Biochemist: The target is a HigA family addiction module antidote protein from Pararobbsia silviterrae: MANSEFIHPGVIVRQHCLERFNLSVTEAAAALGVSRQALTNLLGGKASISPEMALRLDKAFGGGAETWLQRQLLHDLAKARLRLNELNGVRMVTEQQSSLF

The starting antibody Fv, numbered sequentially along each chain, is: VH: DVQLQESGPSLVKPSQTLSLTCSVTGDSVDDYAYSWIRKFPGNRLEYMGYVGYGDSTDYNPSLKSRISITRDTSKNQYYLDLNSVTTEDTATYYCANNAKLYWGQGTLVTVSA VL: DIVLTQSPATLSVTPGNSVSLSCRASQSVSDFLHWYQQKSHESPRLLIKYASNLGSGIPSRFSGSGSGTDFTLSINSVETEDFGMYFCQQTYDDPRTFGGGTKLEIK

Folding the sequences together gives this model.
Amino acid sequence: MANSEFIHPGVIVRQHCLERFNLSVTEAAAALGVSRQALTNLLGGKASISPEMALRLDKAFGGGAETWLQRQLLHDLAKARLRLNELNGVRMVTEQQSSLF
Amino acid sequence: DVQLQESGPSLVKPSQTLSLTCSVTGDSVDDYAYSWIRKFPGNRLEYMGYVGYGDSTDYNPSLKSRISITRDTSKNQYYLDLNSVTTEDTATYYCANNAKLYWGQGTLVTVSA
Amino acid sequence: DIVLTQSPATLSVTPGNSVSLSCRASQSVSDFLHWYQQKSHESPRLLIKYASNLGSGIPSRFSGSGSGTDFTLSINSVETEDFGMYFCQQTYDDPRTFGGGTKLEIK
């Protein structure tokens, strides 16, 4: 079973936006107001969902811009965890130090 | 009219590479993801994987070490290569459009010595 | 992989009667469930797309229902041309998977 956090959000765009509505890449790019190459890069996992793209996806297909961005965030964090098994040079800050947040 | 047509050898020997071509008419191979699906004797269907969207691929994990799906947008074709075949790879092979869910007519490939 | 279980494996029916075929998914596929008909020596023919949407050129006696994990294909007043194999397919998660099929045969 694939972990949804490892799946690039472009797969979700393919399934829920393009394939659901029987759209070619050309037609979907037109609906989103982006270049064909920009959409192709997203669908192929070579580009991230930017805030602007999230707003475009929400307006054209729904789903919520924040939800699209959260999907991208979770994917990016999951990928970073695989690449960075351990964070060197990072120490826990205790409550005896002033609040950092 | 949209049409998908499989072509290639009907007989392949064990340990060889099975190579098939899908010719696409009416749609651009560059506008959709296109897949290979096979039907074994006994009516079991297996999705093999796809190519599309900037030449991205995704393969069924059961085949990942042996399968390659590629395309040539100038010829409006895409291809299947399946390495190291055995008699268990005997099946009817179909090409399909992943969005429109339309299939080619299929080609029977027998793997036999 | 999402497993699709079709039942019954074989369904015998007299022409003119109505039938329902079941497809159950091992986890939710939302409405990303499709139905195909396949007759001997033919490629699969799309009947129902996204659980309930009738495919192009498909007679209205075919209908689909369900979402999540439980799906039904209904054939109202079966005709002799309807006999053959019926498969469900999910496209919610990769790899896409198919059910084992239901054979519809004359009683």
């Amino acid at each position: 079973m694939a972990n949804s956090e490892f799946i690039h959000p472009g797969v979700i765009v393919r399934q829920h936006c393009l394939e659901r509505f029987n759209l070619s890449v050309t037609e979907a790019a037109a609906a989103l107001g982006v270049s064909r190459q920009a959409l192709t890069n997203l669908l192929g996992g070579k580009a991230s969902i930017s805030p602007e793209m999230a707003l475009r996806l929400d307006k054209a297909f729904g789903g919520g811009a924040e939800t699209w961005l959260q999907r991208q965030l979770l994917h990016d964090l999951a990928k970073a965890r695989l690449r960075l098994n351990e964070l060197n040079g990072v120490r826990m800050v205790t409550e005896q130090q002033s609040s950092l947040f | 009219d949209v049409q998908l047509q499989e072509s290639g050898p009907s007989l392949v020997k064990p340990s060889q590479t099975l190579s098939l071509t899908c010719s696409v008419t009416g749609d651009s191979v560059d506008d959709y993801a296109y897949s290979w699906i096979r039907k074994f004797p006994g009516n079991r269907l297996e999705y093999m994987g796809y190519v599309g969207y900037g030449d991205s691929t995704d393969y069924n994990p059961s085949l990942k070490s042996r399968i390659s799906i590629t395309r040539d947008t100038s010829k409006n074709q895409y291809y299947l290569d399946l390495n190291s075949v055995t008699t268990e790879d005997t099946a009817t092979y179909y090409c399909a459009n992943n969005a429109k869910l339309y299939w080619g007519q299929g080609t029977l490939v027998t793997v036999s010595a | 992989d999402i497993v699709l279980t079709q039942s019954p494996a074989t369904l015998s029916v007299t022409p003119g009667n109505s039938v329902s075929l079941s497809c159950r998914a091992s986890q939710s596929v939302s409405d990303f469930l499709h139905w195909y008909q396949q007759k001997s020596h033919e490629s699969p023919r799309l009947l129902i797309k996204y659980a309930s949407n009738l495919g192009s050129g498909i007679p209205s006696r075919f209908s689909g229902s369900g979402s999540g994990t439980d799906f039904t294909l209904s054939i109202n007043s079966v005709e002799t041309e309807d006999f053959g194999m019926y498969f469900c397919q999910q496209t919610y998660d990769d790899p896409r998977t198919f059910g084992g099929g239901t054979k519809l045969e004359i009683k």

Structural biologist: All structures and binding outcomes here are computed, and none has been measured.

Biochemist: Does VH Asp30→Thr + VH Tyr53→Pro + VH Asn98→Gly + VL Tyr50→Asn hurt or help predicted binding?

Structural biologist: It hurts badly, and the Fv docks differently. VH Asp30 loses its salt bridge to target Arg36. VH Tyr53 lies against target Arg14, Val25 and Leu43, whereas proline meets Phe21 instead. VL Tyr50 gives up packing on target Arg20 and a hydrogen bond to the Glu19 backbone. No single mutation can take the blame.

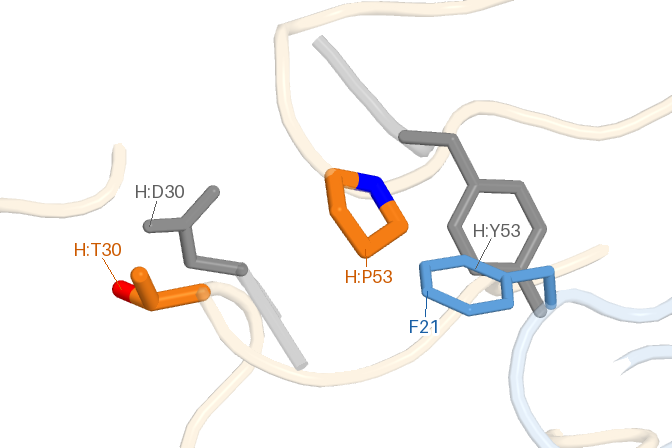
VH Tyr53→Pro and VH Asp30→Thr near target Phe21, with the old binder overlaid on the new pose, old side chains gray, new ones orange and target residues blue. Only one of the repeated predictions is pictured each time, with dashes for its possible hydrogen bonds; a bond that most other predictions lack is treated as absent in the text.

Biochemist: How would you describe the impact of VH Ala99→Ser + VL Phe32→Asn?

Structural biologist: Negligible for predicted binding, so the parent sequence stays. Serine rests against target Glu19 as alanine does. VL position 32 loses its packing on target His16, while VH Asp31 gains a hydrogen bond to the target's Thr26 backbone, which may compensate.

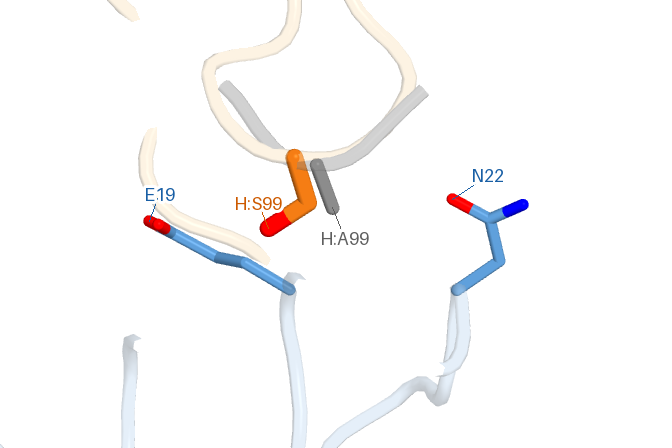
VH Ala99→Ser beside target Glu19 and Asn22.

Biochemist: Is VH Tyr53→Phe predicted to strengthen or weaken binding?

Structural biologist: To weaken it. Only a hydroxyl goes, and the ring still lies against target Arg14, Val25 and Leu43, so the contacts don't explain the drop.

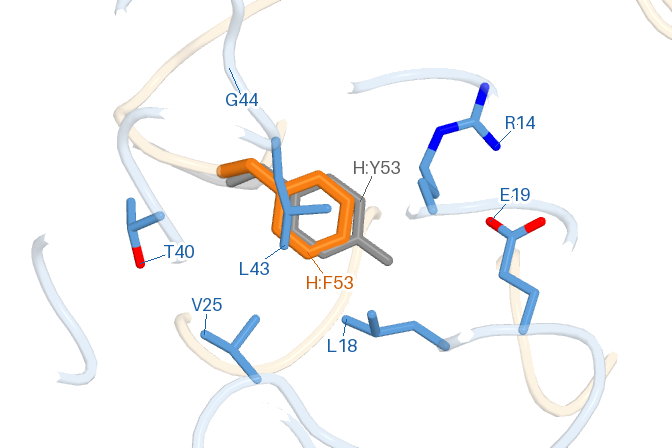
VH Tyr53→Phe among target Arg14, Leu18, Val25 and Leu43.

Biochemist: Would VH Tyr32→His + VL Tyr50→Asp hurt or help?

Structural biologist: It is predicted to hurt greatly, leaving no reliable docking. In the parent, VH Tyr32 covers target Ser24, and VL Tyr50 engages target Arg20 and Glu19. Aspartate would remove the ring and put a negative charge near Glu19, a plausible cost, though histidine may contribute.

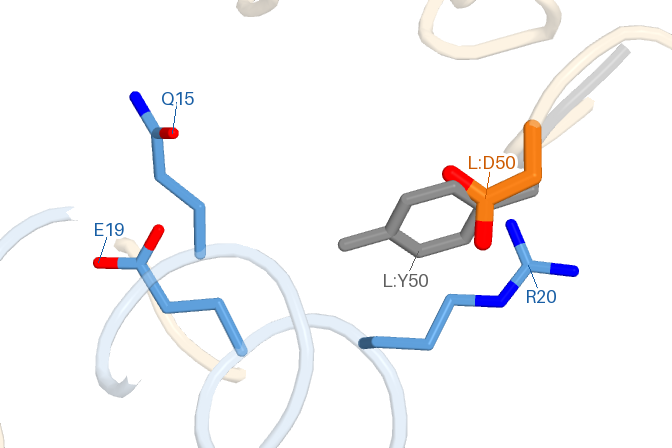
VL Tyr50→Asp laid onto the parent's pose, near target Gln15, Glu19 and Arg20.

Biochemist: What is the impact of VH Asp30→Gly + VL Tyr50→Ser?

Structural biologist: Strongly negative, most likely, as the model finds no convincing complex. Glycine cannot form a salt bridge with target Arg36, and serine offers little surface to target Arg20. Every replacement of VL Tyr50 so far accompanies a large decline, though always alongside other mutations.

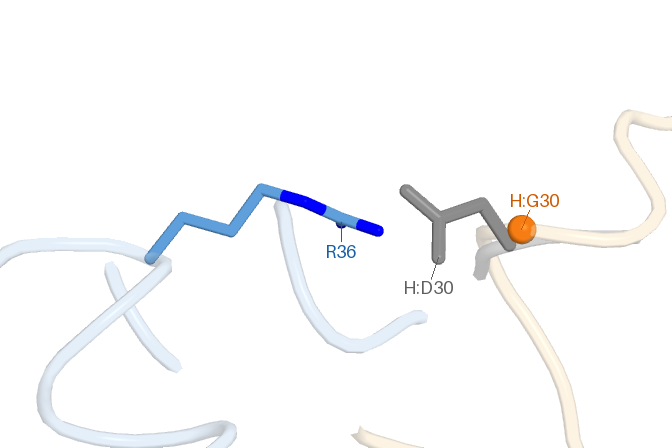
VH Asp30→Gly laid onto the parent's pose, near target Arg36.

Biochemist: Should VH Asp31→Ser + VH Tyr53→Thr strengthen or weaken binding?

Structural biologist: It is predicted to weaken it sharply, with no dependable binding mode. The parent's VH Asp31 touches target Ser24, hydrogen-bonds to Val25 and Thr26, and pairs with Arg36. Serine lacks that charge, and threonine is probably too small to cover the Val25 and Leu43 patch.

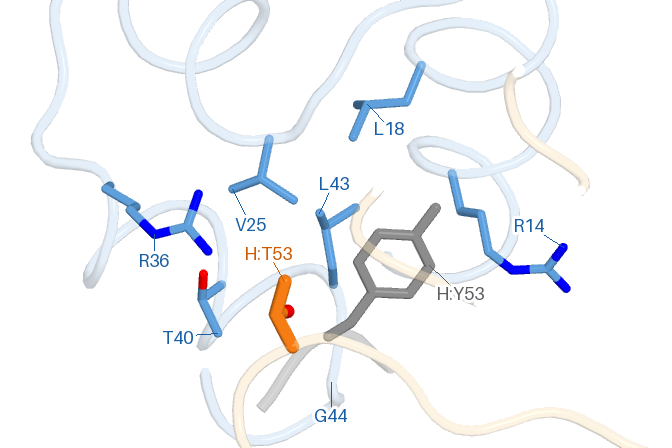
VH Tyr53→Thr laid onto the parent's pose, near target Arg14, Val25 and Leu43.

Biochemist: Does VH Asp31→Glu + VH Tyr53→Phe + VL Asp93→Glu + VL Asp94→Glu hurt or help?

Structural biologist: It helps predicted binding and becomes the parent sequence. VH Glu31, one methylene longer, keeps the aspartate's contacts and adds hydrogen bonds to target Ser24 and the backbone of Val25 and Thr26. VL Glu94 keeps the salt bridge to target Arg14 and also bonds to Gln15, while VL Glu93 only grazes the surface. VH Phe53 packs as before and was unfavorable alone, so the gain probably comes from among the glutamates.

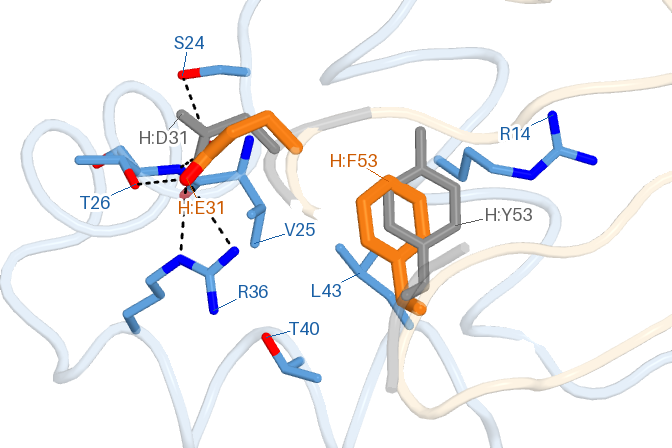
VH Tyr53→Phe and VH Asp31→Glu with target Ser24, Val25, Thr26, Arg36 and Leu43.

Biochemist: How would you describe the effect of reverting with VH Glu31→Asp?

Structural biologist: Negative for binding, most likely. Aspartate retains only the salt bridge to target Arg36, and VH Tyr32 also loses contact with target Ser24. This step isolates position 31, and suggests that the longer side chain helps it reach Arg36 while holding Ser24 through Thr26.

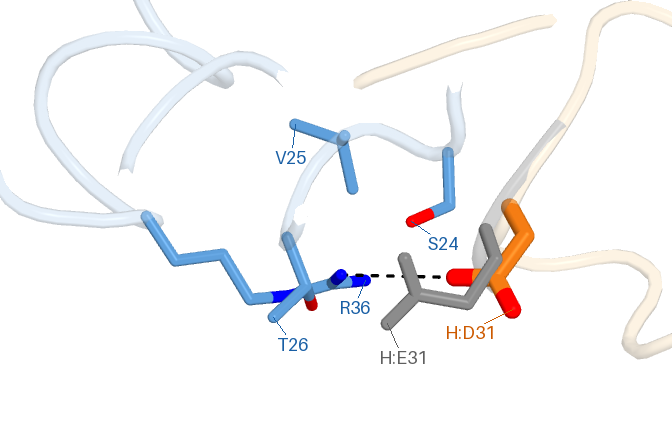
VH Glu31→Asp beside target Ser24, Val25, Thr26 and Arg36.

Biochemist: Is VH Tyr50→Phe + VH Asn98→Arg + VL Phe32→Val + VL Tyr92→Phe expected to strengthen or weaken binding?

Structural biologist: To weaken it. VH Phe50 still leans on target Arg14. VH Arg98 gains a salt bridge to target Glu19 but brings positive charge close to Arg14, whose bridge to VL Glu94 disappears. Both VL positions lose their packing on target His16. The losses seem to outweigh the new contacts.

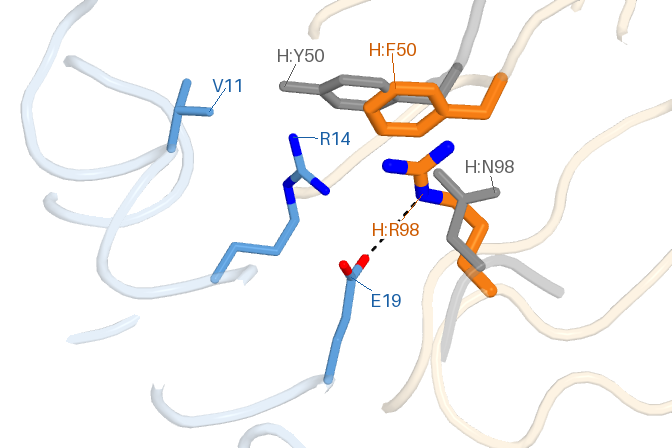
VH Asn98→Arg and VH Tyr50→Phe near target Val11, Arg14 and Glu19.

Biochemist: Does VH Glu31→Thr hurt or help?

Structural biologist: It hurts severely in the prediction, which no longer places the Fv with confidence. Threonine is short, branched and neutral, so it cannot pair with target Arg36 and probably cannot sustain the hydrogen bonds around Ser24 and Thr26. Aspartate at least keeps the charge, which may explain its milder penalty.

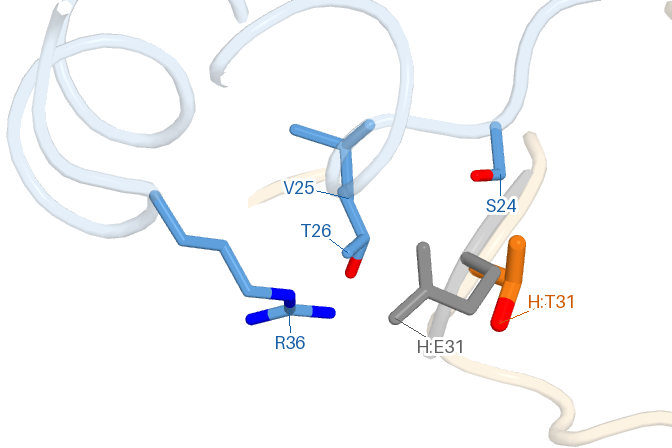
VH Glu31→Thr laid onto the parent's pose, near target Ser24, Val25, Thr26 and Arg36.

Biochemist: What impact would you expect from VL Arg96→Tyr?

Structural biologist: A positive one on predicted binding, and it joins the parent sequence. The arginine forms a salt bridge with target Glu19 but also sits close to target Arg14. Tyrosine gives up that bridge, removes the like-charge pairing and hydrogen-bonds to target Gln15. A neutral, polar ring apparently suits this spot between opposite charges better.

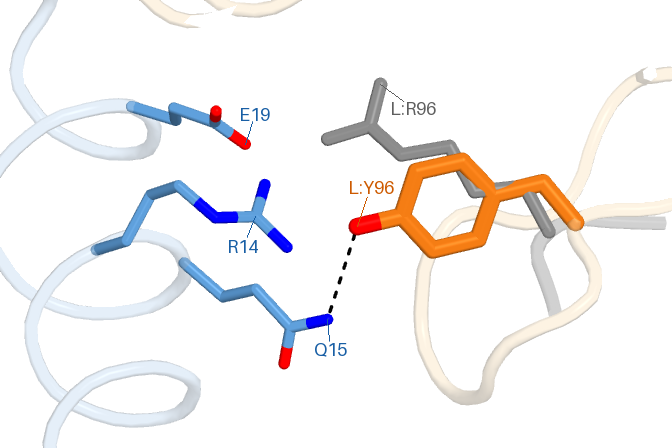
VL Arg96→Tyr among target Arg14, Gln15 and Glu19.

Biochemist: Is VH Asp30→Asn + VH Tyr32→Phe + VL Glu94→Asp + VL Tyr96→Leu predicted to strengthen or weaken binding?

Structural biologist: To weaken it greatly, with no credible complex. VH Asn30 lacks the charge for target Arg36, VL Asp94 has less reach toward target Arg14, and VL Leu96 cannot hydrogen-bond to target Gln15. VH position 32, beside target Leu23 and Ser24, loses its hydroxyl. Their separate costs are unknown.

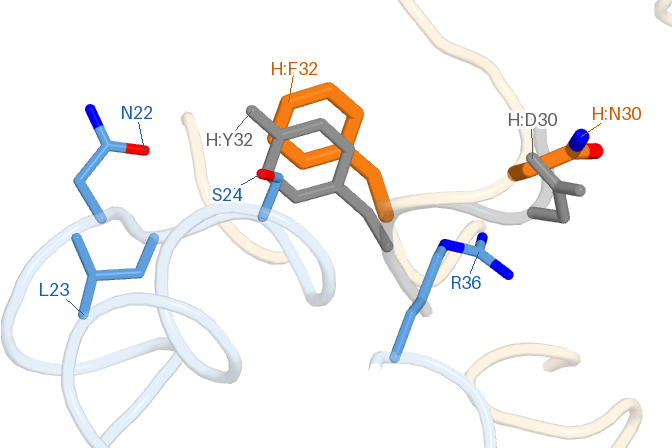
VH Tyr32→Phe and VH Asp30→Asn laid onto the parent's pose, near target Leu23, Ser24 and Arg36.

Biochemist: Would VL Phe32→Leu hurt or help?

Structural biologist: It is predicted to hurt. Leucine still touches target His16, and new hydrogen bonds appear elsewhere, so the contacts give no clear reason. Asparagine was tolerated here alongside another mutation, so I can't say a ring is essential.

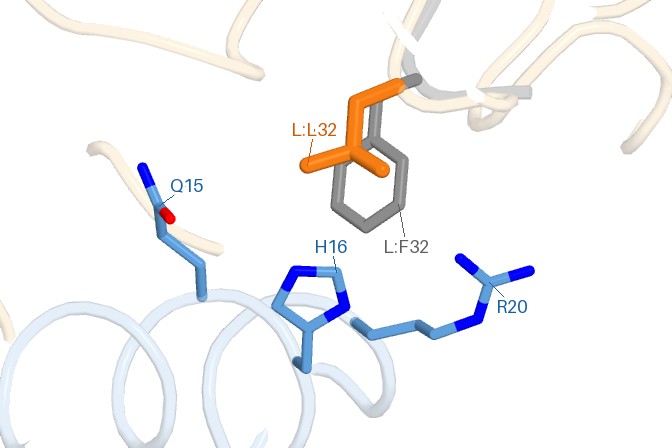
VL Phe32→Leu beside target Gln15, His16 and Arg20.

Biochemist: How would you describe the impact of VH Tyr32→Arg + VH Phe53→Leu + VL Thr91→Asn + VL Tyr92→Ala?

Structural biologist: Negative for binding, most likely. VH Arg32 bonds to the backbone of target Asn22 but leaves Leu23. VH Leu53 keeps target Val25 and Leu43 but loses Arg14, which a flat ring may cover better. VH Glu31 also drops its hydrogen bond to target Ser24. The two VL positions only brush target Gln15, before and after.

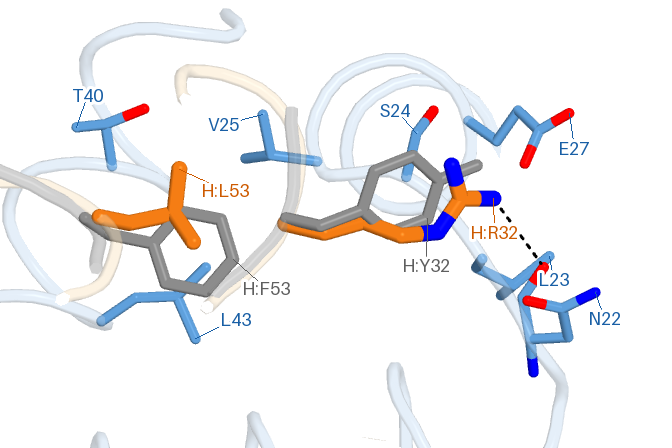
VH Phe53→Leu and VH Tyr32→Arg near target Asn22, Leu23, Ser24, Val25 and Leu43.

Biochemist: Should VH Tyr32→Arg + VH Phe53→Asp + VL Glu93→Ser + VL Glu94→Ser strengthen or weaken binding?

Structural biologist: The prediction is weaker binding. VH Asp53 forms a salt bridge with target Arg14, but loses Val25 and puts a charge against a hydrophobic patch. Neither VL serine holds a contact, so the VL Glu94 bridge to Arg14 goes. With VH Arg32 present, contact with target Leu23 and the VH Glu31 bond to target Ser24 are again lost.

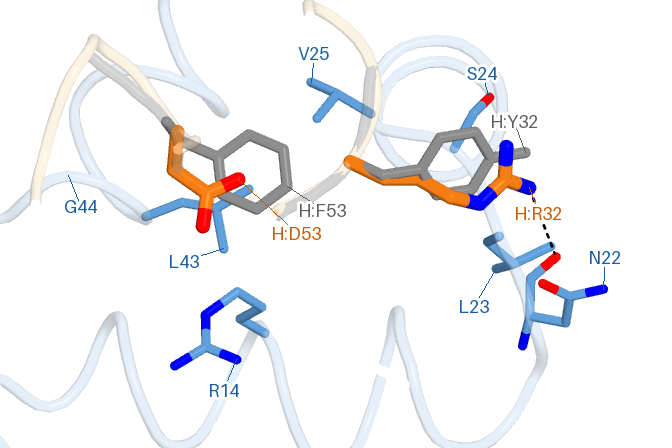
VH Phe53→Asp and VH Tyr32→Arg near target Arg14, Ser24, Val25 and Leu43.

Biochemist: Does VH Asp30→Gly + VH Asn98→Pro + VH Ala99→Ser + VH Lys100→Arg hurt or help?

Structural biologist: Neither. Predicted binding is about level, and the parent sequence stays. VH Gly30 loses the salt bridge to target Arg36 but keeps the backbone hydrogen bond. VH Pro98 and Ser99 rest on target Glu19, VH Arg100 stays peripheral, and VL Tyr96 gains a bond to Glu19. The charge at VH position 30 therefore looks dispensable here, perhaps because the new contacts offset it.

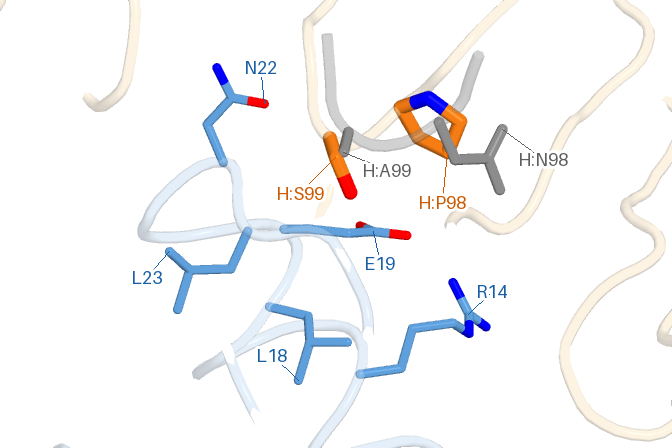
VH Ala99→Ser and VH Asn98→Pro near target Arg14, Leu18 and Glu19.

Biochemist: What is the impact of VH Tyr50→Leu + VH Phe53→Gly + VH Gly54→Gln + VL Tyr96→Leu?

Structural biologist: Strongly negative, most likely, since no trustworthy docking emerges. Both VH rings that lean on target Arg14 go, along with the cover over Val25 and Leu43 and the VL Tyr96 bond to target Gln15. VH Gln54 also adds bulk near target Thr40 and Lys46. Any of these could contribute.

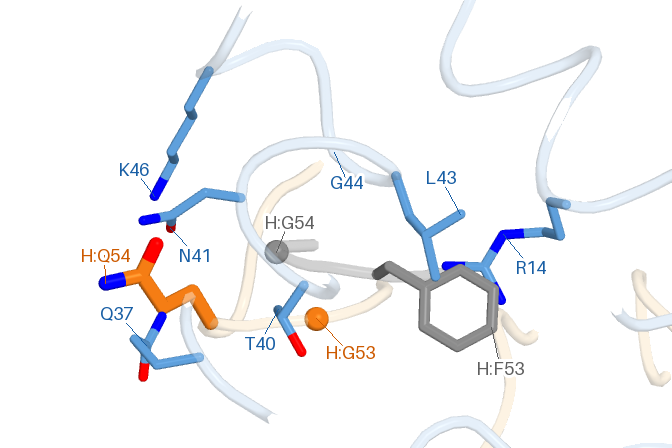
VH Phe53→Gly and VH Gly54→Gln laid onto the parent's pose, near target Arg14, Thr40, Leu43 and Lys46.

Biochemist: Is VH Gly54→Ala + VH Asp58→Phe predicted to strengthen or weaken binding?

Structural biologist: To strengthen it, so both are kept. Glycine only skims target Thr40 and Lys46, whereas alanine, with its added methyl, packs against Lys46. VH Tyr50 also gains a hydrogen bond to target Arg14. VH position 58 makes no lasting target contact with either side chain, but could act indirectly, so the credit can't be divided.

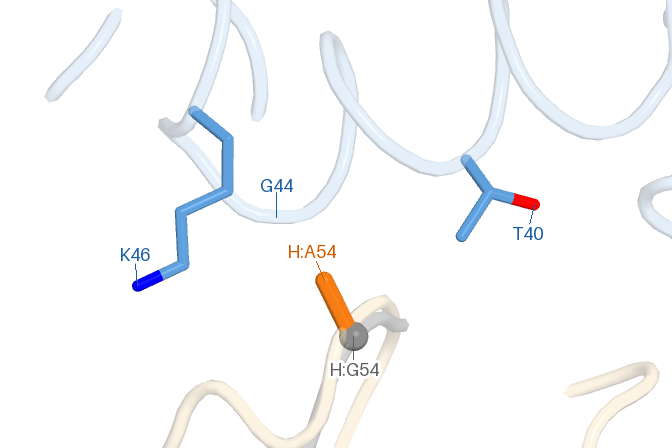
VH Gly54→Ala beside target Thr40, Gly44 and Lys46.

Biochemist: Which design comes out best overall?

Structural biologist: This latest one, which has a confidently modelled interface and is predicted to bind far better than the start. It carries VH Asp31→Glu + VH Tyr53→Phe + VH Gly54→Ala + VH Asp58→Phe + VL Asp93→Glu + VL Asp94→Glu + VL Arg96→Tyr.

Its sequence is: VH: DVQLQESGPSLVKPSQTLSLTCSVTGDSVDEYAYSWIRKFPGNRLEYMGYVGFADSTFYNPSLKSRISITRDTSKNQYYLDLNSVTTEDTATYYCANNAKLYWGQGTLVTVSA VL: DIVLTQSPATLSVTPGNSVSLSCRASQSVSDFLHWYQQKSHESPRLLIKYASNLGSGIPSRFSGSGSGTDFTLSINSVETEDFGMYFCQQTYEEPYTFGGGTKLEIK

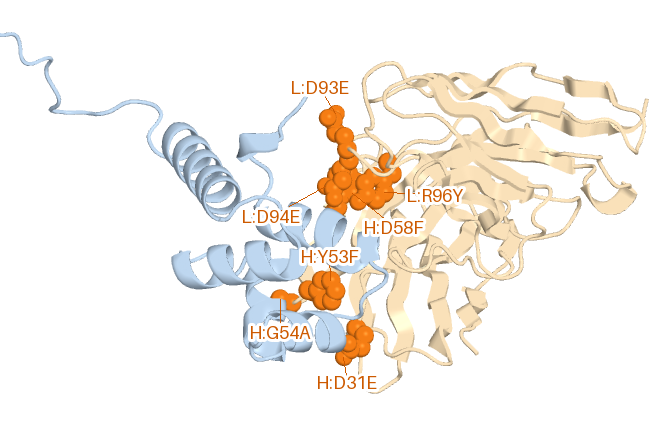
The whole final complex, with the target pale blue, the binder pale orange and side chains that differ from the start as orange spheres.

Biochemist: So what does this target want from a binder?

Structural biologist: The predictions favor acidic side chains facing its arginines, with aromatic rings covering the surface between them. The clearest preference is glutamate at VH position 31, long enough to engage target Arg36 and the Ser24 to Thr26 stretch together. VL Glu94 pairs with target Arg14 and VL Asp31 with target Arg20, while the charge on VH Asp30 seems more negotiable.

They also favor a ring at VH position 53, over target Arg14, Leu18, Val25 and Leu43, and a neutral tyrosine at VL position 96, bonding to target Gln15. The best design keeps VH Tyr32 on target Ser24, VH Tyr50 on Arg14, VL Phe32 on His16, and VL Tyr50 on Glu19 and Arg20. Small alanines at VH positions 54 and 99 fit against target Lys46 and Glu19.

The predictions argue against shortening or neutralizing VH Glu31, and against positive charge near target Arg14, even when it earns a salt bridge to Glu19. Replacing the rings at VH position 53 or VL position 50 with nonaromatic side chains also looks risky, although that evidence comes only from combined mutations.